# Mutations in a minibinder against thioredoxin-like protein YLS8

The target was the eukaryotic thioredoxin-like protein YLS8.

Target sequence: MSYLLPHLHSGWAVDQAILAEEERLVVIRFGHDWDETCMQMDEVLASVAETIKNFAVIYLVDITEIPDFNTMYELYDPSTVMFFFRNKHIMIDLGTGNNNKINWALKTRTGIH

Starting binder sequence: PPSPFQIRKMKFLNVAKKVLKDVEKMIKESERRYRESGGKSKKDKSDIKADKRIAKNGKKSIKIIDEELRQ

Here is the predicted structure of the unmutated complex.
Amino acid sequence: MSYLLPHLHSGWAVDQAILAEEERLVVIRFGHDWDETCMQMDEVLASVAETIKNFAVIYLVDITEIPDFNTMYELYDPSTVMFFFRNKHIMIDLGTGNNNKINWALKTRTGIH
Amino acid sequence: PPSPFQIRKMKFLNVAKKVLKDVEKMIKESERRYRESGGKSKKDKSDIKADKRIAKNGKKSIKIIDEELRQ
Repeated sequence: MSYLLPHLHSGWAVDQAILAEEERLVVIRFGHDWDETCMQMDEVLASVAETIKNFAVIYLVDITEIPDFNTMYELYDPSTVMFFFRNKHIMIDLGTGNNNKINWALKTRTGIH
Repeated sequence: PPSPFQIRKMKFLNVAKKVLKDVEKMIKESERRYRESGGKSKKDKSDIKADKRIAKNGKKSIKIIDEELRQ
């Protein structure tokens, strides 16, 4: 489903996408389209993209092509989804006690499936 | 029972709800700053309007997805 979602191709494009949205959330999936965890997340993101379009915009970022954010956002997991509003990332407490981002493919240790 | 895909979609929905709670906190802070400015901050007034619109649109979107998942 990654093919249904827009991709950003430079760190500058990522910054511009976040800056461009004054009245919508920016949702970014960092990872790789070929990764199984990313593929599962992208299926969900693609399934909701039209329904949430007035509330949020979704972009995909390849963390090998764009390594600019890897250390800053601690993008060490295969799939990471972050939310930005008004040029600030929104920290999300997922009930794990860890950093506030989706880094476990929307599941606990026991799995999405 | 829900499929693995539906479970992942429900989990995403729960995250979106938490994001909306954070937006609501931002609205309250913007309203406080606007009141403290004596109603003179055009930026804060604009921020409040934008935040309320995103919160309204988000709640509508979440309700649609939630209803779809209940079928």

All structures and effects on binding were computed rather than measured, and may be mistaken.

## D47L

In helix 2 of the binder, D47 lay against target R86, forming a salt bridge and a backbone hydrogen bond. Replacing it with leucine left predicted binding essentially unchanged. L47 still touched R86 but made neither polar interaction, which suggested that these contributed little net stability. The starting design remained the incumbent, the best so far and the parent of the next mutant.

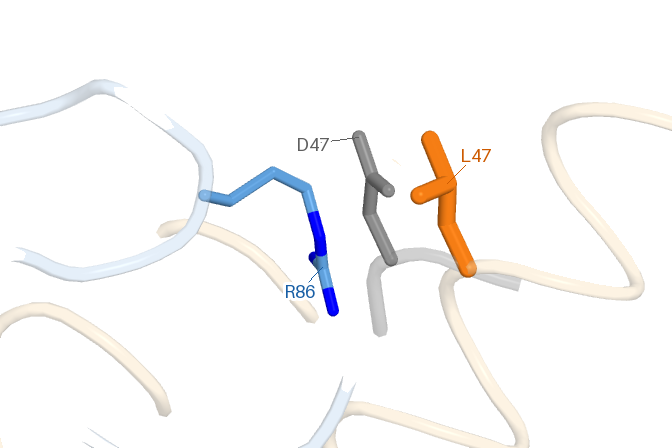
D47L beside target R86, with the old side chain in gray, the new one in orange and the target's residues in blue. Only one of the repeated predictions is pictured each time, with dashes for its possible hydrogen bonds; the text goes by what most predictions agree on, which may be fewer bonds.

## I65F

Binder I65, in helix 2, rested on V48 and T51 of a target helix and was changed to phenylalanine. Predicted binding was reduced. The ring touched target T51 and I52 but no longer V48. Although still hydrophobic, it probably fitted this surface less well than the branched isoleucine.

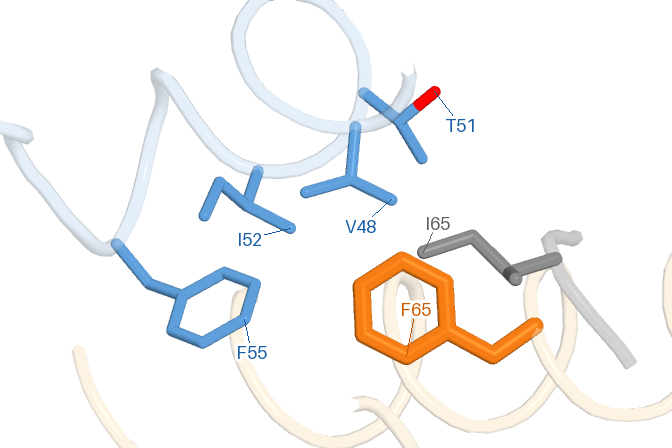
I65F with target V48, T51, I52 and F55.

## A16L

A16, in binder helix 1, had no consistent contact with the target. Leucine in its place improved predicted binding, and this mutant became the incumbent. L16 only grazed target I52, F55 and F83, but the larger side chain may have filled hydrophobic space that alanine had left empty.

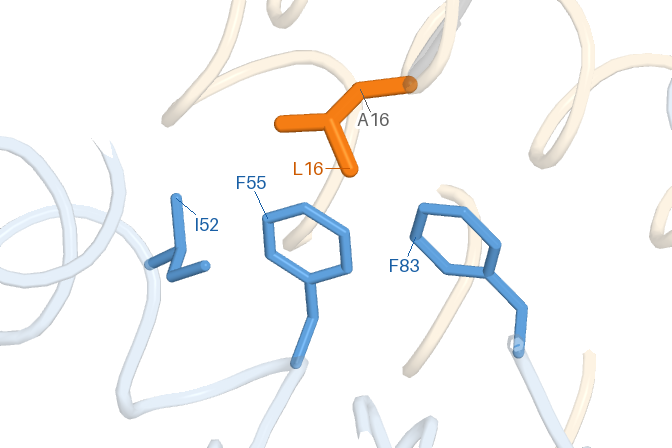
A16L with target I52, F55 and F83.

## L16H

The binder's new L16, in light contact with target I52, F55 and F83, was exchanged for histidine. This reduced predicted binding, so leucine stayed. H16 touched only F55, and binder L20 lost its own contact with that residue. A polar imidazole ring was probably a poor match for such nonpolar surroundings.

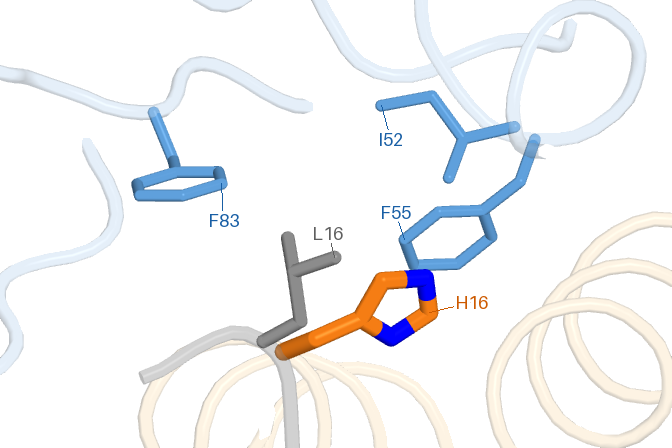
L16H with target I52, F55 and F83.

## D47W

Binder D47, which leaned on target R86 in the incumbent, was mutated to tryptophan. Predicted binding was about the same, and the mutation was not kept. W47 also lay against R86. Elsewhere, binder K9 gained a hydrogen bond to target S47, while binder D51 left target F85. The large ring apparently found no additional surface to cover.

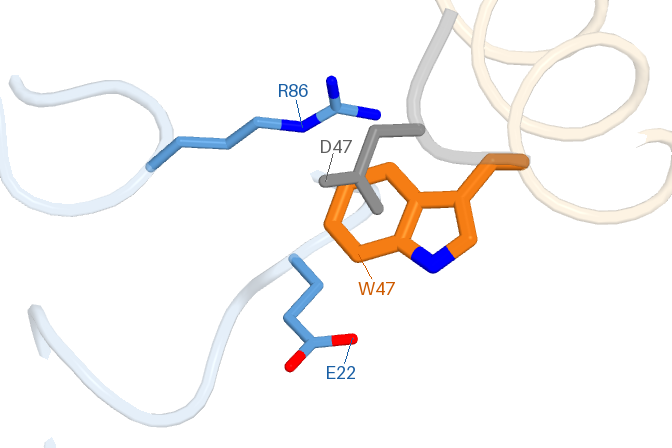
D47W with target E22 and R86.

## K18R

In helix 1, binder K18 touched target I92 and donated a hydrogen bond to the backbone of target D93. With arginine there, predicted binding was effectively unchanged, and lysine was retained. R18 preserved the hydrogen bond but not the I92 contact. Either long, basic side chain seemed able to serve as the donor.

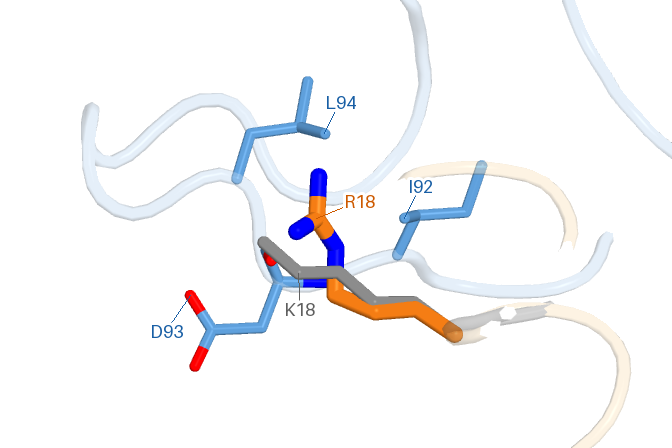
K18R with target I92, D93 and L94.

## I65K

Lysine replaced binder I65, the neighbor of target V48 and T51. The mutant showed reduced predicted binding. K65 held on to T51 alone. Binder L16 and I62 gained contacts with target I52 and F55, respectively, while binder I54, N57 and S61 lost theirs with target F85, N54 and I52. As with phenylalanine, losing V48 was a plausible cause, perhaps compounded by a charge near nonpolar surface.

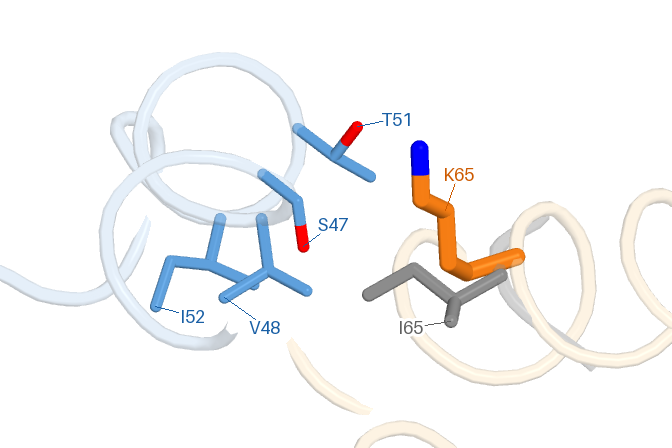
I65K with target S47, V48, T51 and I52.

## V19W

Binder V19, in helix 1, sat against target L25, F83 and I92. Enlarging it to tryptophan made no clear difference to predicted binding, and valine stayed. W19 gave up F83 but added target F55, F85 and I90. Binder K9 and V15 also gained interactions, whereas binder L20, D47 and D51 lost contacts. The ring's wider reach may have been offset by those losses.

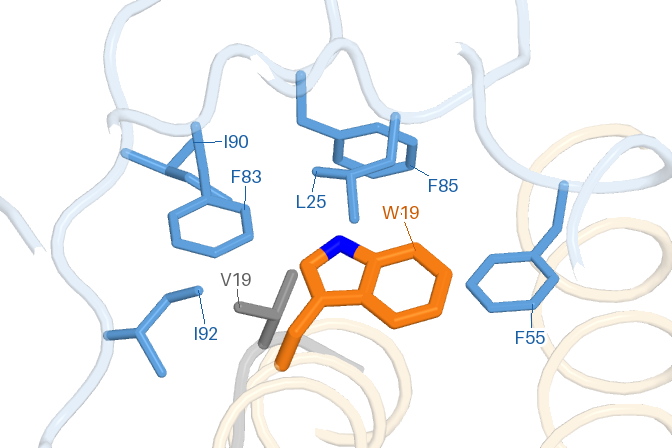
V19W with target L25, F55, F83, F85, I90 and I92.

## R8P

R8, in binder helix 1, lay along target Q40 and was changed to proline. Predicted binding was greatly reduced. P8 touched target L106 instead, and binder L20, V23 and I54 parted from target F55, F85 and E23, respectively. Proline lacks the amide hydrogen needed for helical hydrogen bonding, so it probably disturbed the helix as well as removing the arginine's contact.

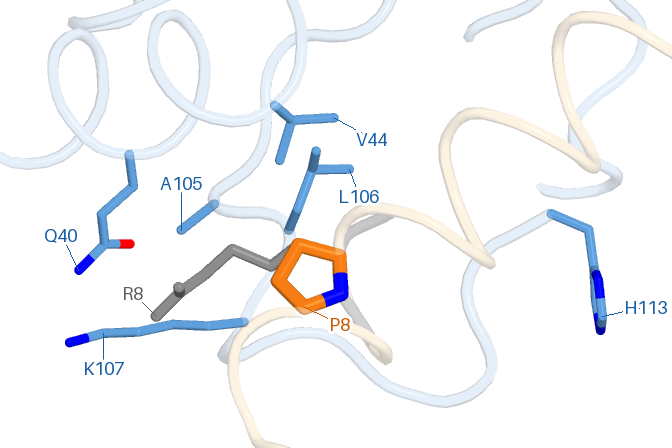
R8P with nearby target residues, including Q40, V44 and L106.

## R8A

The same binder arginine, with its contact to target Q40, was shortened to alanine. Predicted binding was reduced, though less severely than with proline. A8 likewise touched target L106. Binder V23 lost target F85, and binder I54 traded target E23 for L25. Because alanine suits helices, the comparison implied that the arginine side chain mattered in itself and that proline carried an extra backbone penalty.

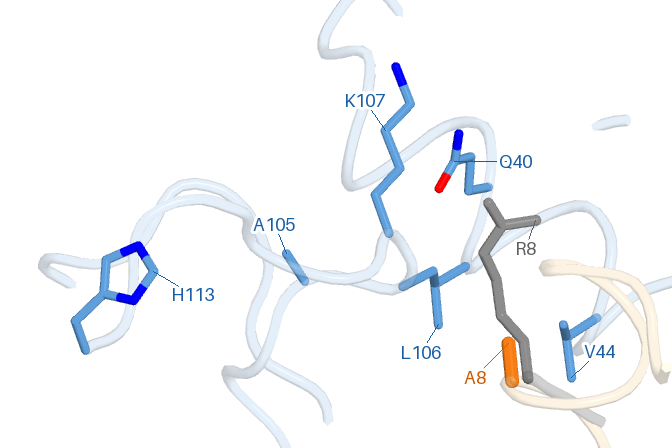
R8A with nearby target residues, including Q40, V44 and L106.

## D47Y

Tyrosine took the place of binder D47, next to target R86. Predicted binding remained much as before, and the incumbent stood. Y47 contacted R86 and made a backbone hydrogen bond to it, while binder L20, D51 and I54 lost some packing. Aspartate, leucine, tryptophan and tyrosine had all fared alike, suggesting that this position depended little on charge or size.

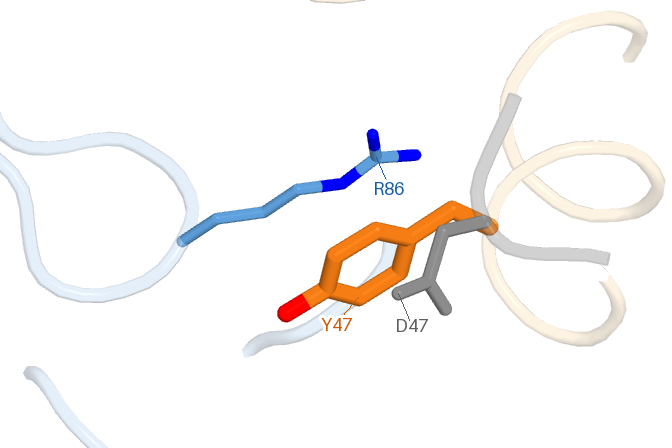
D47Y beside target R86.

## G58I

G58, in binder helix 2, only brushed target F55. Introducing isoleucine reduced predicted binding. I58 made fuller contact with F55, but binder L20 lost that same partner, and binder K9 and V23 lost target V48 and F85. The added bulk may have propped helix 1 away from the target, costing more than the local contact gained.

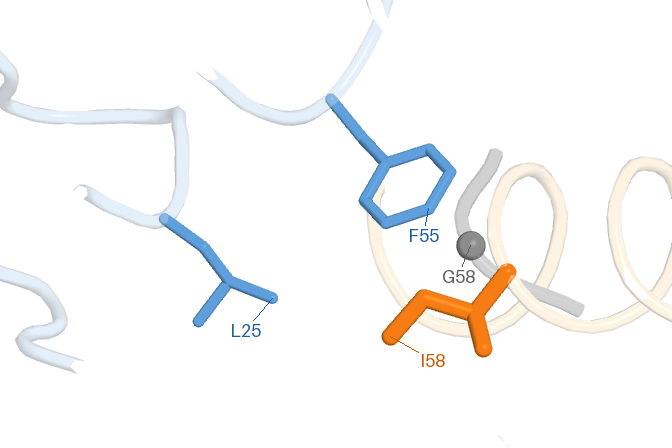
G58I with target L25 and F55.

## N57R

Binder N57, in helix 2, met the target loop residue N54 and was replaced with arginine. Predicted binding was practically unchanged, so the mutation was not carried forward. R57 kept that contact and added a salt bridge to target E23. The attraction may have been balanced by the cost of desolvating the charges and ordering a flexible side chain.

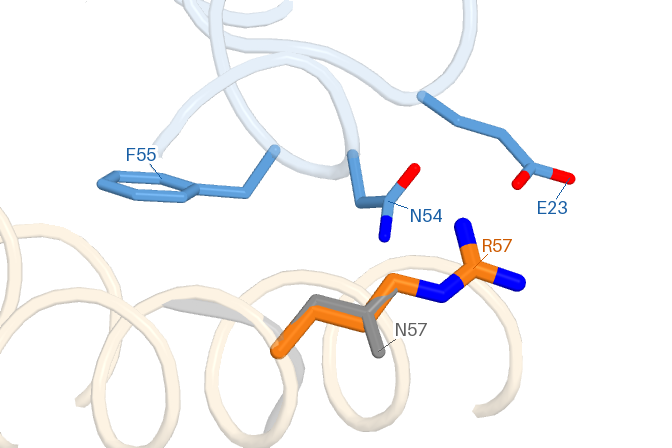
N57R with target E23, N54 and F55.

## I65T

Binder I65, which covered target V48 and T51, became threonine. A large reduction in predicted binding followed. T65 scarcely reached either residue. Threonine shares isoleucine's beta branching but is shorter and more polar, so it probably left this patch poorly covered. Every substitution here had weakened or removed the V48 contact.

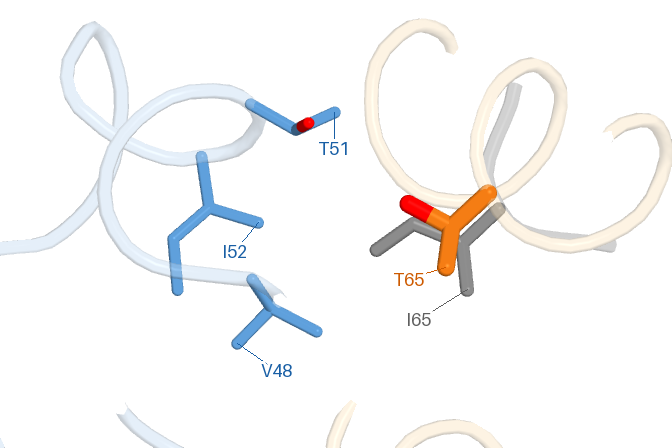
I65T with target V48, T51 and I52.

## F12K

In helix 1, binder F12 nestled among target V44, L45, V48, F83, I102 and L106. Mutation to lysine sharply reduced predicted binding. The mutant could not be placed reliably on the target, so its contacts were unknown. Most likely, a charged amine could not stand in for an aromatic ring in so hydrophobic a pocket.

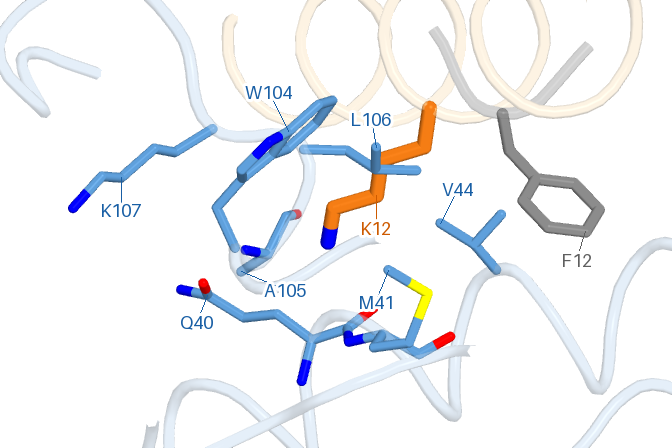
F12K laid onto the earlier design's pose, with target residues including M41, V44, W104 and L106.

## L20A

Binder L20, in helix 1, contacted target F55 and was trimmed to alanine. The result was reduced predicted binding. A20 still touched F55, but binder D47, D51 and S61 lost their packing against target R86, F85 and T51. A methyl group presumably covered less of the ring, and it may have given helix 2 less support.

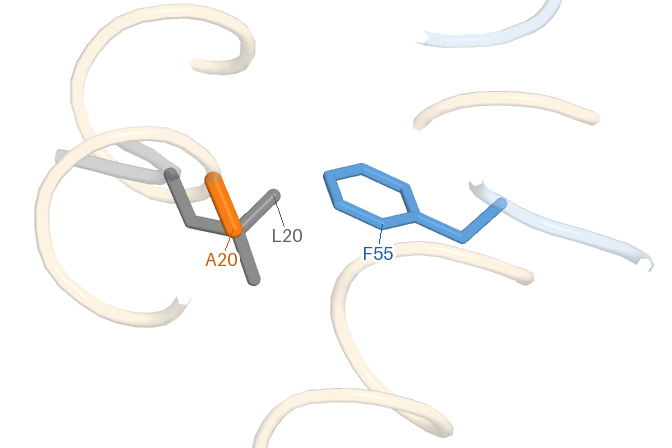
L20A beside target F55.

## D22K

D22, in binder helix 1, lay against target I90, and mutation to lysine reversed its charge. Predicted binding was improved, making this mutant, which also carried A16L, the incumbent. K22 kept the I90 contact and added a hydrogen bond to the backbone of target M91. Lysine's reach and its ability to donate to a carbonyl probably helped, although the charge could also have contributed.

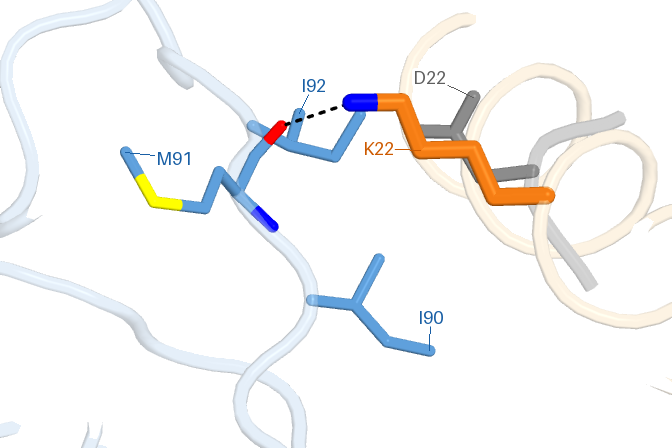
D22K with target I90, M91 and I92.

## F12R

In the new incumbent, binder F12 was surrounded by target V44, L45, V48 and F83. When arginine replaced it, predicted binding was greatly reduced. The binder shifted on the target, and R12 hydrogen-bonded to target Q40 while touching Q40, V44 and W104. Binder L13, V19 and K22 found new partners, but binder F5 and R8 lost contacts. The charged group appeared to avoid the hydrophobic pocket, consistent with the lysine result.

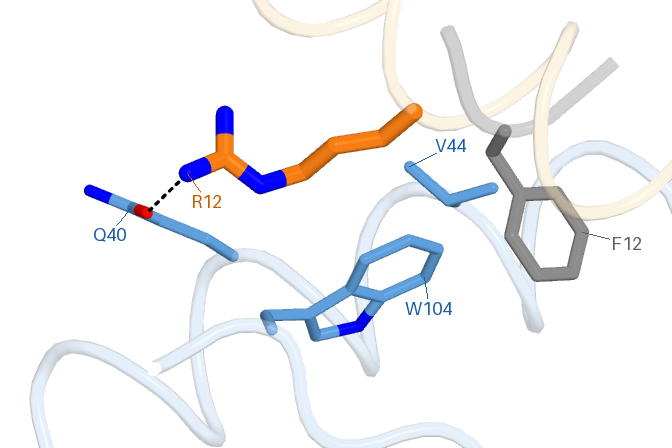
F12R with the old binder laid onto the new pose, showing target Q40, V44 and W104.

## The final design

The best design combined A16L and D22K, and its predicted binding was greatly improved over that of the starting design. Its interface was modelled with confidence.

Final binder sequence: PPSPFQIRKMKFLNVLKKVLKKVEKMIKESERRYRESGGKSKKDKSDIKADKRIAKNGKKSIKIIDEELRQ

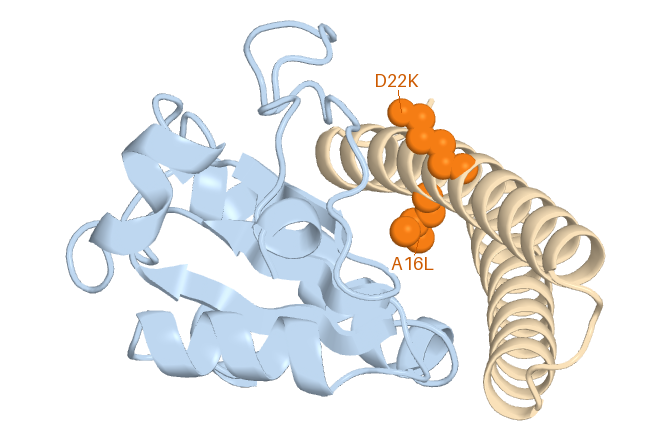
The final complex, with the target in pale blue, the binder in pale orange and the side chains changed by A16L and D22K as orange spheres.

## What the predictions favored against YLS8

The predictions favored a closely fitted hydrophobic core. On binder helix 1, this meant an aromatic F12 against target V44, L45, V48 and F83, with leucines at positions 16 and 20 near target F55. On helix 2, it meant the branched, nonpolar I65 against target V48 and T51, and glycine rather than a bulky residue at position 58.

Around that core, long basic side chains were preferred at binder position 8, where arginine met target Q40 and formed a salt bridge with E43 in the final model, and at position 22, where lysine reached the backbone of target M91. Binder position 47 was permissive, and K18R, V19W and N57R were tolerated, so an added contact or salt bridge did not by itself improve predicted binding.

The binder changes to avoid were positive charge at position 12, histidine at 16, alanine at 8 or 20, proline at 8, bulk at 58, and an aromatic, charged or small polar side chain at 65.